# Substitutions in a nanobody against Flavobacterium CMP77_07365

An aspartate sits midway along a helical stretch of the nucleoid-associated protein CMP77_07365 from Flavobacterium sp., with more acidic residues on one side and hydrophobic ones on the other. That surface is where our nanobody is modelled to sit. All structures and outcomes here come from computational predictions assessed at the interface, and none is measured.

Target sequence: MFGDIMGMMGKIKETQQKIEETKKRLDTVLVDEQSNDGLLKITLTANRQVKAITVDDSLLEDKEQLEDYLIMVMNKALDKASAVNEAELGAVAKEGMPNIPGLDMFS

Starting nanobody: QVQLQESGGGLVQAGGSLRLSCAASGSFTSIRGMGWYRQAPGKQRELVAHSFSSGRTYYADSVKGRFTISRDNAKNTVYLQMNSLKPEDTAVYYCNALVRLRDGYLEEYWGQGTQVTVSS

Numbering runs sequentially along each chain, without an antibody scheme. The aspartate is the target's Asp68, which starts out in salt bridges with the binder's Arg32 (CDR1) and Arg100 (CDR3). CDR2 faces target residues Ser58 to Gln65, while the framework meets the loop carrying Asn36 and Asp37. Every substitution is in the binder, and each candidate is built on the best design so far.

## L98F

In terms of predicted binding, L98F is a large step backward from the starting design. Leu98 in CDR3 rests against the target's Asp68 and Tyr69, and with phenylalanine the complex cannot be modelled reliably. My inference is that a rigid ring is too bulky here. Leucine stays.

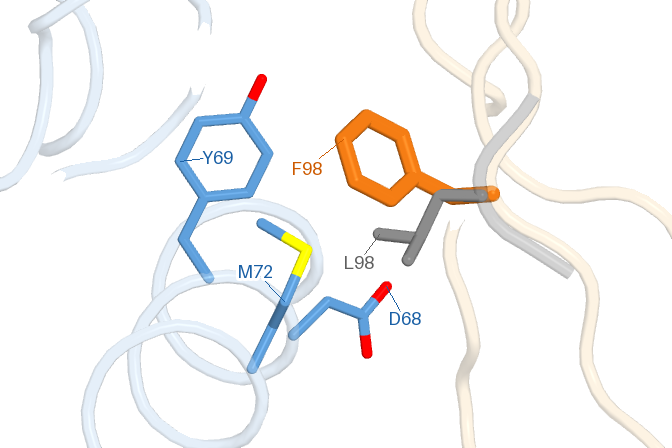
L98F overlaid on the earlier pose near Asp68, Tyr69 and Met72, with the old side chain gray, the new one orange and target residues blue. These views use one predicted model apiece and draw its polar contacts as dashes; the text goes by what most predictions agree on, which may be fewer bonds.

## D103N

D103N likely leaves complex formation unaffected. Neither aspartate nor asparagine at this CDR3 position keeps up a contact with the target, so removing the charge has little to act on. Asp103 is retained.

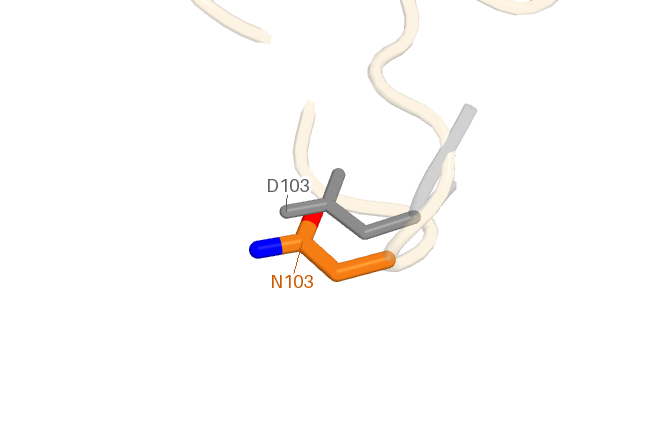
D103N, with no target residue close enough to draw.

## R32H

If the binder takes on R32H, its engagement with the target will likely be severely impaired. Arg32 forms salt bridges with the target's Glu64 and Asp68, whereas the histidine variant has no dependable placement. Histidine is shorter and mostly uncharged at neutral pH, so it probably cannot serve both carboxylates. Arginine stays.

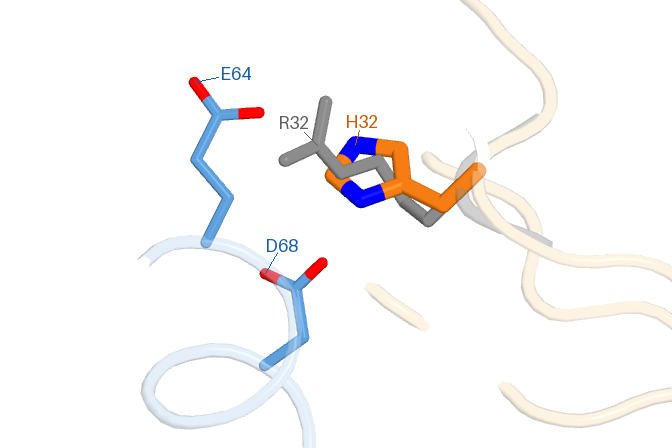
R32H overlaid on the earlier pose, beside the target's Glu64 and Asp68.

## L106T

I'd call L106T neutral for predicted binding. Leu106 in CDR3 touches the target's Asp68 and Ile71; the smaller threonine keeps only Ile71, and the pose shifts.

The binder's Arg32 gains a salt bridge to Glu67, Leu47 meets Asn36, and His50 meets Met72. Meanwhile, its Arg56 and Arg100 lose their salt bridges to Glu61 and Asp68, and Glu108 loses its hydrogen bond to Asn36. These changes seem to cancel, and Leu106 remains.

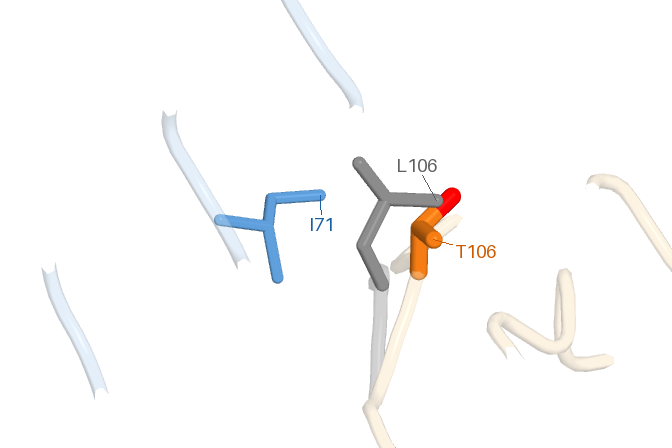
L106T beside the target's Ile71, with the old binder overlaid on the new pose.

## E108D

Flagging E108D: predicted to be tighter than the best design so far. Glu108 in CDR3 hydrogen-bonds to the target's Asn36 and lies against Met72. Aspartate preserves both interactions and adds a salt bridge to Lys76. Being one methylene shorter apparently puts the carboxylate in a better spot for that lysine. E108D is carried forward.

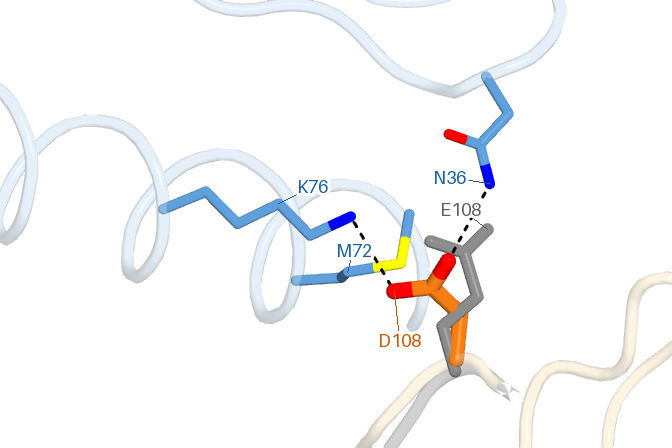
E108D with the target's Asn36, Met72 and Lys76.

## S54K and D108R

For the variant with S54K and D108R, the interface is predicted to bind far worse. Ser54 in CDR2 had a hydrogen bond to the target's Asp62, and Asp108 had its partners Asn36, Met72 and Lys76. No trustworthy complex emerges after the change. Putting arginine opposite Lys76 could turn attraction into repulsion, though this pair alone cannot assign blame. Both substitutions are dropped.

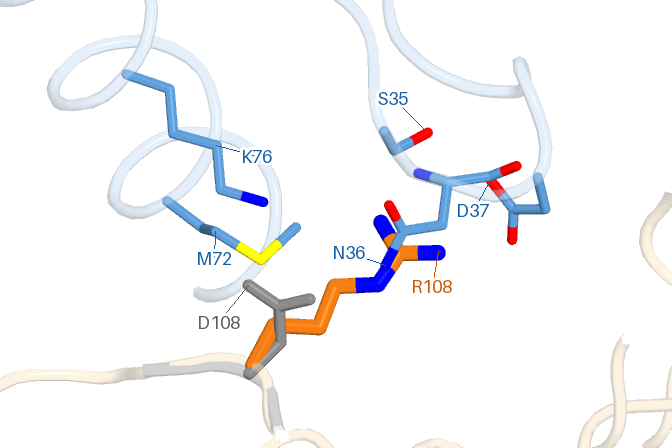
D108R overlaid on the earlier pose, near the target's Ser35, Asn36, Asp37, Met72 and Lys76.

## R32K and H50F

In terms of computed binding, R32K with H50F is a major step backward from the best design so far. The pair alters the arginine bridging the target's Glu64 and Asp68, along with a CDR2 histidine that currently hydrogen-bonds to Tyr69. The resulting pose is too uncertain to read. Lysine keeps the charge but changes its geometry, and phenylalanine cannot replace that hydrogen bond, so either could contribute. Neither is kept.

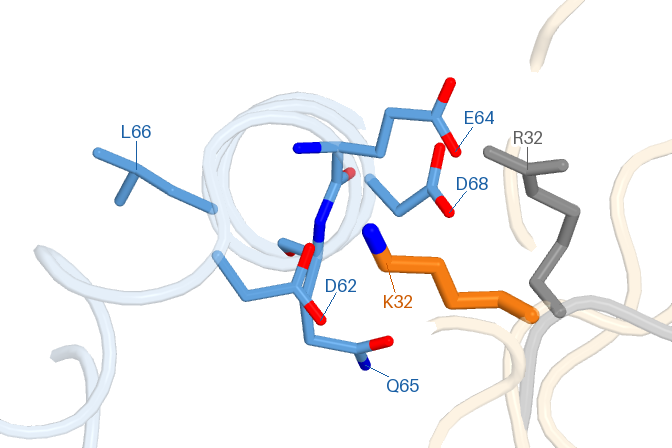
R32K overlaid on the earlier pose, with the target's Asp62, Glu64, Gln65, Leu66 and Asp68.

## Y58K

Y58K likely makes little difference to complex formation. The binder's Tyr58 in CDR2 only grazes the target's Leu39. Lysine makes fuller contact with it, presumably through its hydrocarbon stem, but the binder's Arg56 stops resting against Glu61. That looks like an even trade, and tyrosine stays.

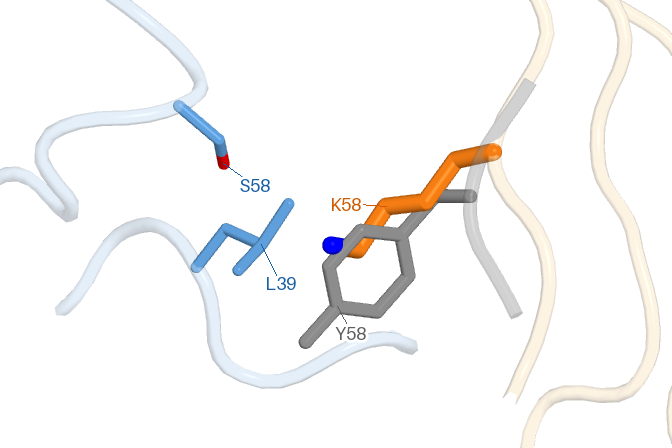
Y58K near the target's Leu39 and Ser58.

## R32N and F52V

If the binder takes on R32N and F52V, its engagement will likely be greatly weakened. Arg32 supplied the salt bridges to the target's Glu64 and Asp68, and Phe52 in CDR2 lay against Gln65. The variant yields no convincing arrangement. Asparagine removes charge and reach while valine removes a broad aromatic surface, and their effects cannot be separated. Both are discarded.

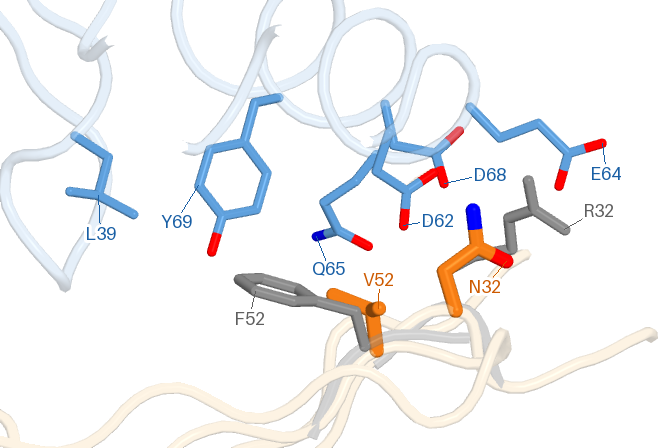
F52V and R32N overlaid on the earlier pose, among the target's Leu39, Asp62, Glu64, Gln65, Asp68 and Tyr69.

## S54Y

I'd call S54Y a heavy loser for predicted binding. The binder's Ser54 hydrogen-bonds to the target's Asp62, but with tyrosine no reliable complex is found. Tyrosine also has a hydroxyl, yet holds it at the far end of a stiff ring, which may be hard to accommodate this close to Asp62. Serine stays.

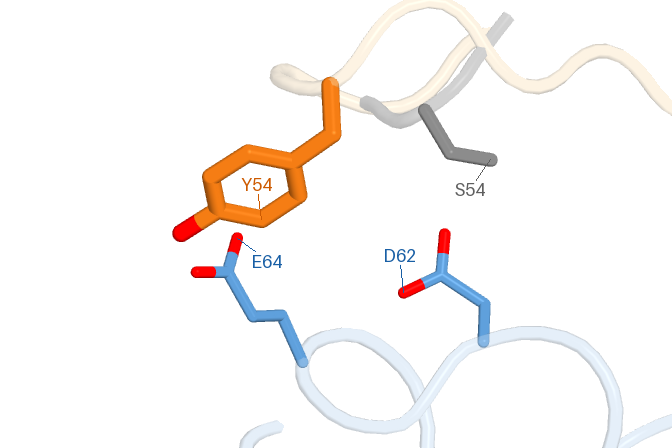
S54Y beside the target's Asp62 and Glu64.

## Y58R and L106R

Flagging Y58R with L106R: probably tighter than the best design so far, according to the prediction. The binder's Arg58 settles against the target's Leu39, which tyrosine only skimmed. Arg106 keeps leucine's contacts with Asp68 and Ile71, extends to Met72, and adds a salt bridge to Asp68. Framework Leu47 loses touch with the target's Asp37.

Arginine plausibly suits this mixed surface because its stem can cover hydrophobic residues while its tip pairs with an acid. Neither substitution is tested alone, so the credit belongs to the pair, and both are carried forward.

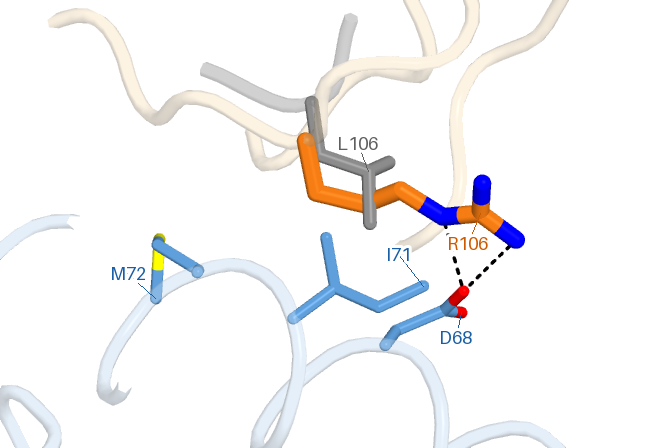
L106R with the target's Asp68, Ile71 and Met72.

## R32K

For the R32K variant, the interface is computed to bind much worse. Like Arg32, the lysine forms salt bridges with the target's Glu64 and Asp68, and it lies against both, so the contacts don't explain the drop. Arginine's broad guanidinium group may span the two acids better than a single amino group can. Arg32 stays, and this result suggests R32K could have been enough to sink its earlier pairing with H50F.

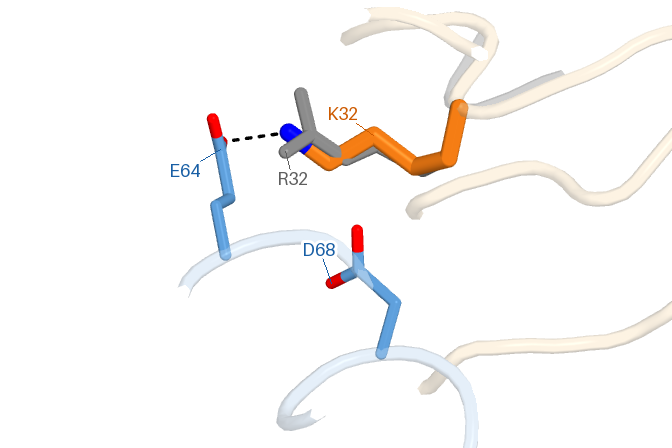
R32K with the target's Glu64 and Asp68.

## R56H

In terms of predicted binding, R56H is neither a gain nor a loss relative to the best design so far. Arg56 in CDR2 touches the target's Ser58, hydrogen-bonds to its backbone and forms a salt bridge with Glu61. Histidine instead rests on Asp62 and hydrogen-bonds to Gln65, as the binder's Arg58 now does too. This polar patch seems to offer interchangeable partners. Arg56 is retained.

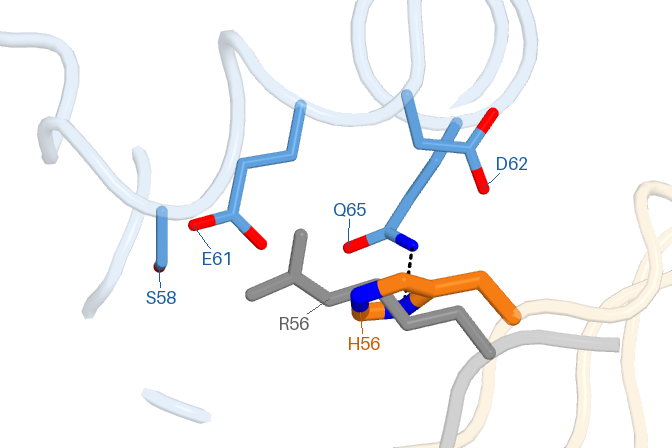
R56H among the target's Ser58, Glu61, Asp62 and Gln65.

## D108F

D108F likely disfavors complex formation, and strongly. The binder's Asp108 engages the target's Asn36, Met72 and Lys76, while the phenylalanine variant cannot be placed with any assurance. A ring might suit methionine, but it replaces neither the hydrogen bond nor the salt bridge. Together with the glutamate and arginine results, this points to a preference for a short acid. Asp108 stays.

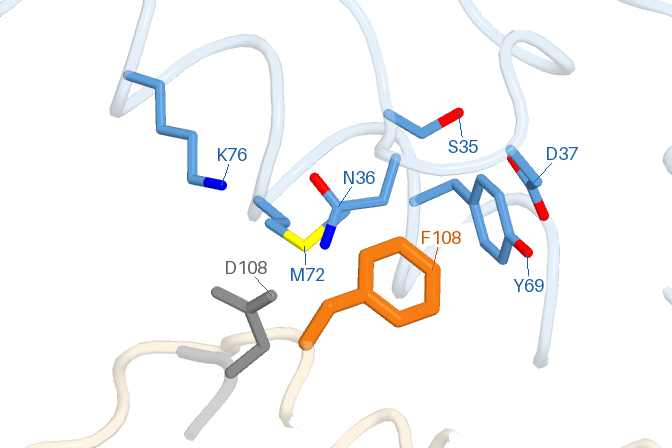
D108F near the target's Ser35, Asn36, Asp37, Tyr69, Met72 and Lys76.

## L98W

If the binder takes on L98W, its hold on the target will likely be badly impaired. Leu98 now nestles against the target's Tyr69 and Met72, and tryptophan leaves the docking unresolved. With phenylalanine also faring poorly, limited room for an aromatic ring is a reasonable reading. Leucine remains.

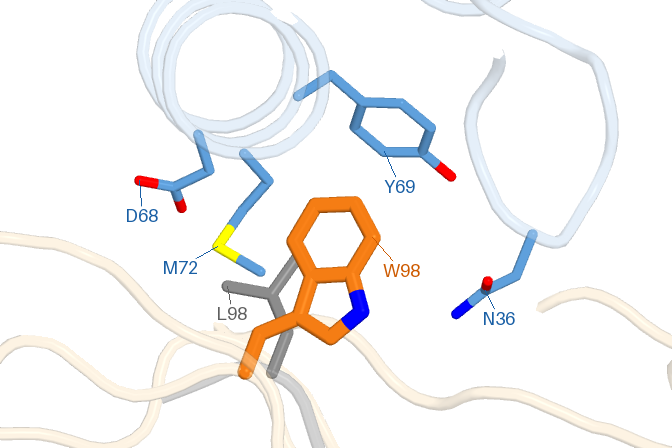
L98W near the target's Asn36, Asp68, Tyr69 and Met72.

## S54K

I'd call S54K on its own neutral for predicted binding. Serine's hydrogen bond to the target's Asp62 gives way to side-chain packing and a salt bridge with the same residue. The backbones of the binder's Arg32 and Ser53, and the Ser53 side chain, also gain hydrogen bonds to Gln65. Why these additions bring no benefit is unclear.

Flexible lysine seems to fit where tyrosine does not. That makes D108R the likelier culprit in the earlier pair, although the background has since changed. Ser54 is kept.

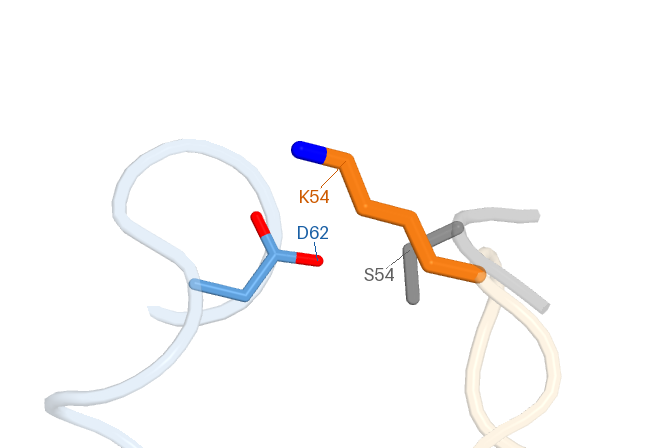
S54K beside the target's Asp62.

## G33Q

Flagging G33Q: expected to be tighter than the best design so far. Gly33 in CDR1 has no lasting contact with the target. Glutamine hydrogen-bonds to Gln65 and Tyr69 and lies against the Tyr69 side chain, apparently filling unused space with an amide that can both donate and accept.

Elsewhere, the binder's Tyr37 gains a hydrogen bond to the backbone of the target's Asp37, and His50 also bonds to Asp37. The binder's Phe52 trades contact with Tyr69 for Asp62. G33Q is carried forward.

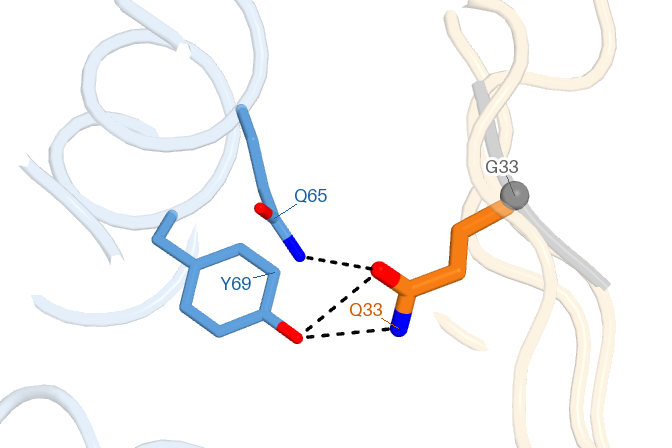
G33Q with the target's Gln65 and Tyr69.

## S54D

For the S54D variant, the interface is predicted to bind worse. Where serine hydrogen-bonds to the target's Asp62, aspartate puts a like charge close by. The binder's Arg56 gains a salt bridge to Asp62, but Phe52 loses contact with Asp62, Glu64 and Asp68. Repulsion probably unsettles this part of CDR2, so serine stays.

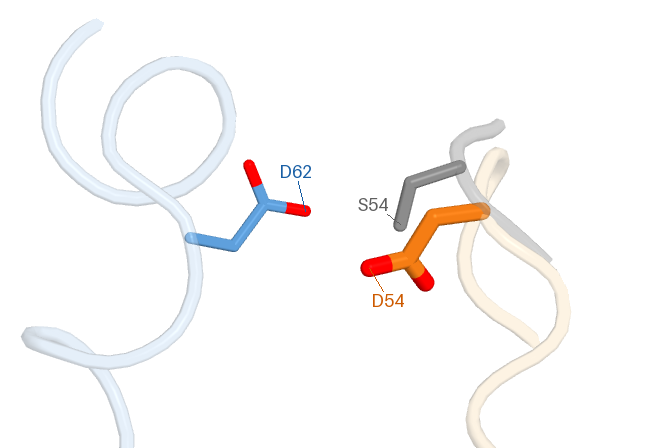
S54D beside the target's Asp62.

## The resulting design

The best design overall carries G33Q, Y58R, L106R and E108D. It is predicted to bind far better than the starting nanobody, with moderate confidence in the modelled interface.

Final sequence: QVQLQESGGGLVQAGGSLRLSCAASGSFTSIRQMGWYRQAPGKQRELVAHSFSSGRTRYADSVKGRFTISRDNAKNTVYLQMNSLKPEDTAVYYCNALVRLRDGYREDYWGQGTQVTVSS

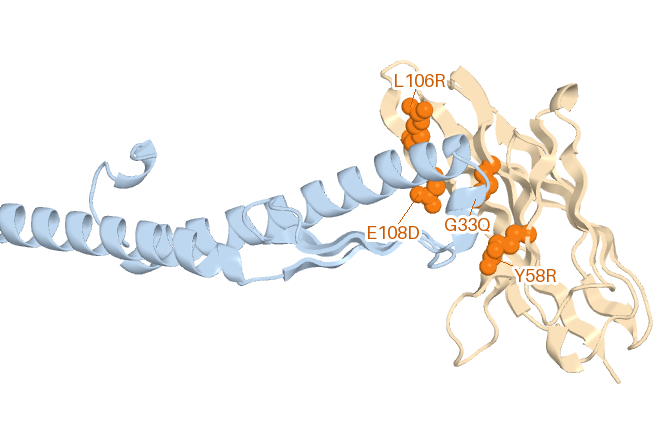
The whole final complex, with the target pale blue, the binder pale orange and side chains that differ from the start as orange spheres.

## What this target wants from a binder

The predictions favor arginine at binder position 32, bridging the target's Glu64 and Asp68; even lysine is a poor replacement. Next door, they favor glutamine at 33 for hydrogen bonds to Gln65 and Tyr69. In CDR3, they favor leucine at 98 against Asp68, Tyr69 and Met72, and a short acid at 108 for Asn36 and Lys76. Arginines at 58 and 106 are favored as a pair, the first covering Leu39 and the second combining a salt bridge to Asp68 with hydrophobic contact.

The binder's Phe52 spreads over the acidic patch, while His50, Tyr37 and Trp110 meet the target's Asn36–Asp37 loop, though none is tested alone. There is some latitude for serine or lysine at 54, arginine or histidine at 56, and aspartate or asparagine at 103.

The predictions argue against aromatic rings at 54, 98 and 108, an acid facing the target's Asp62, and probably a positive charge facing its Lys76.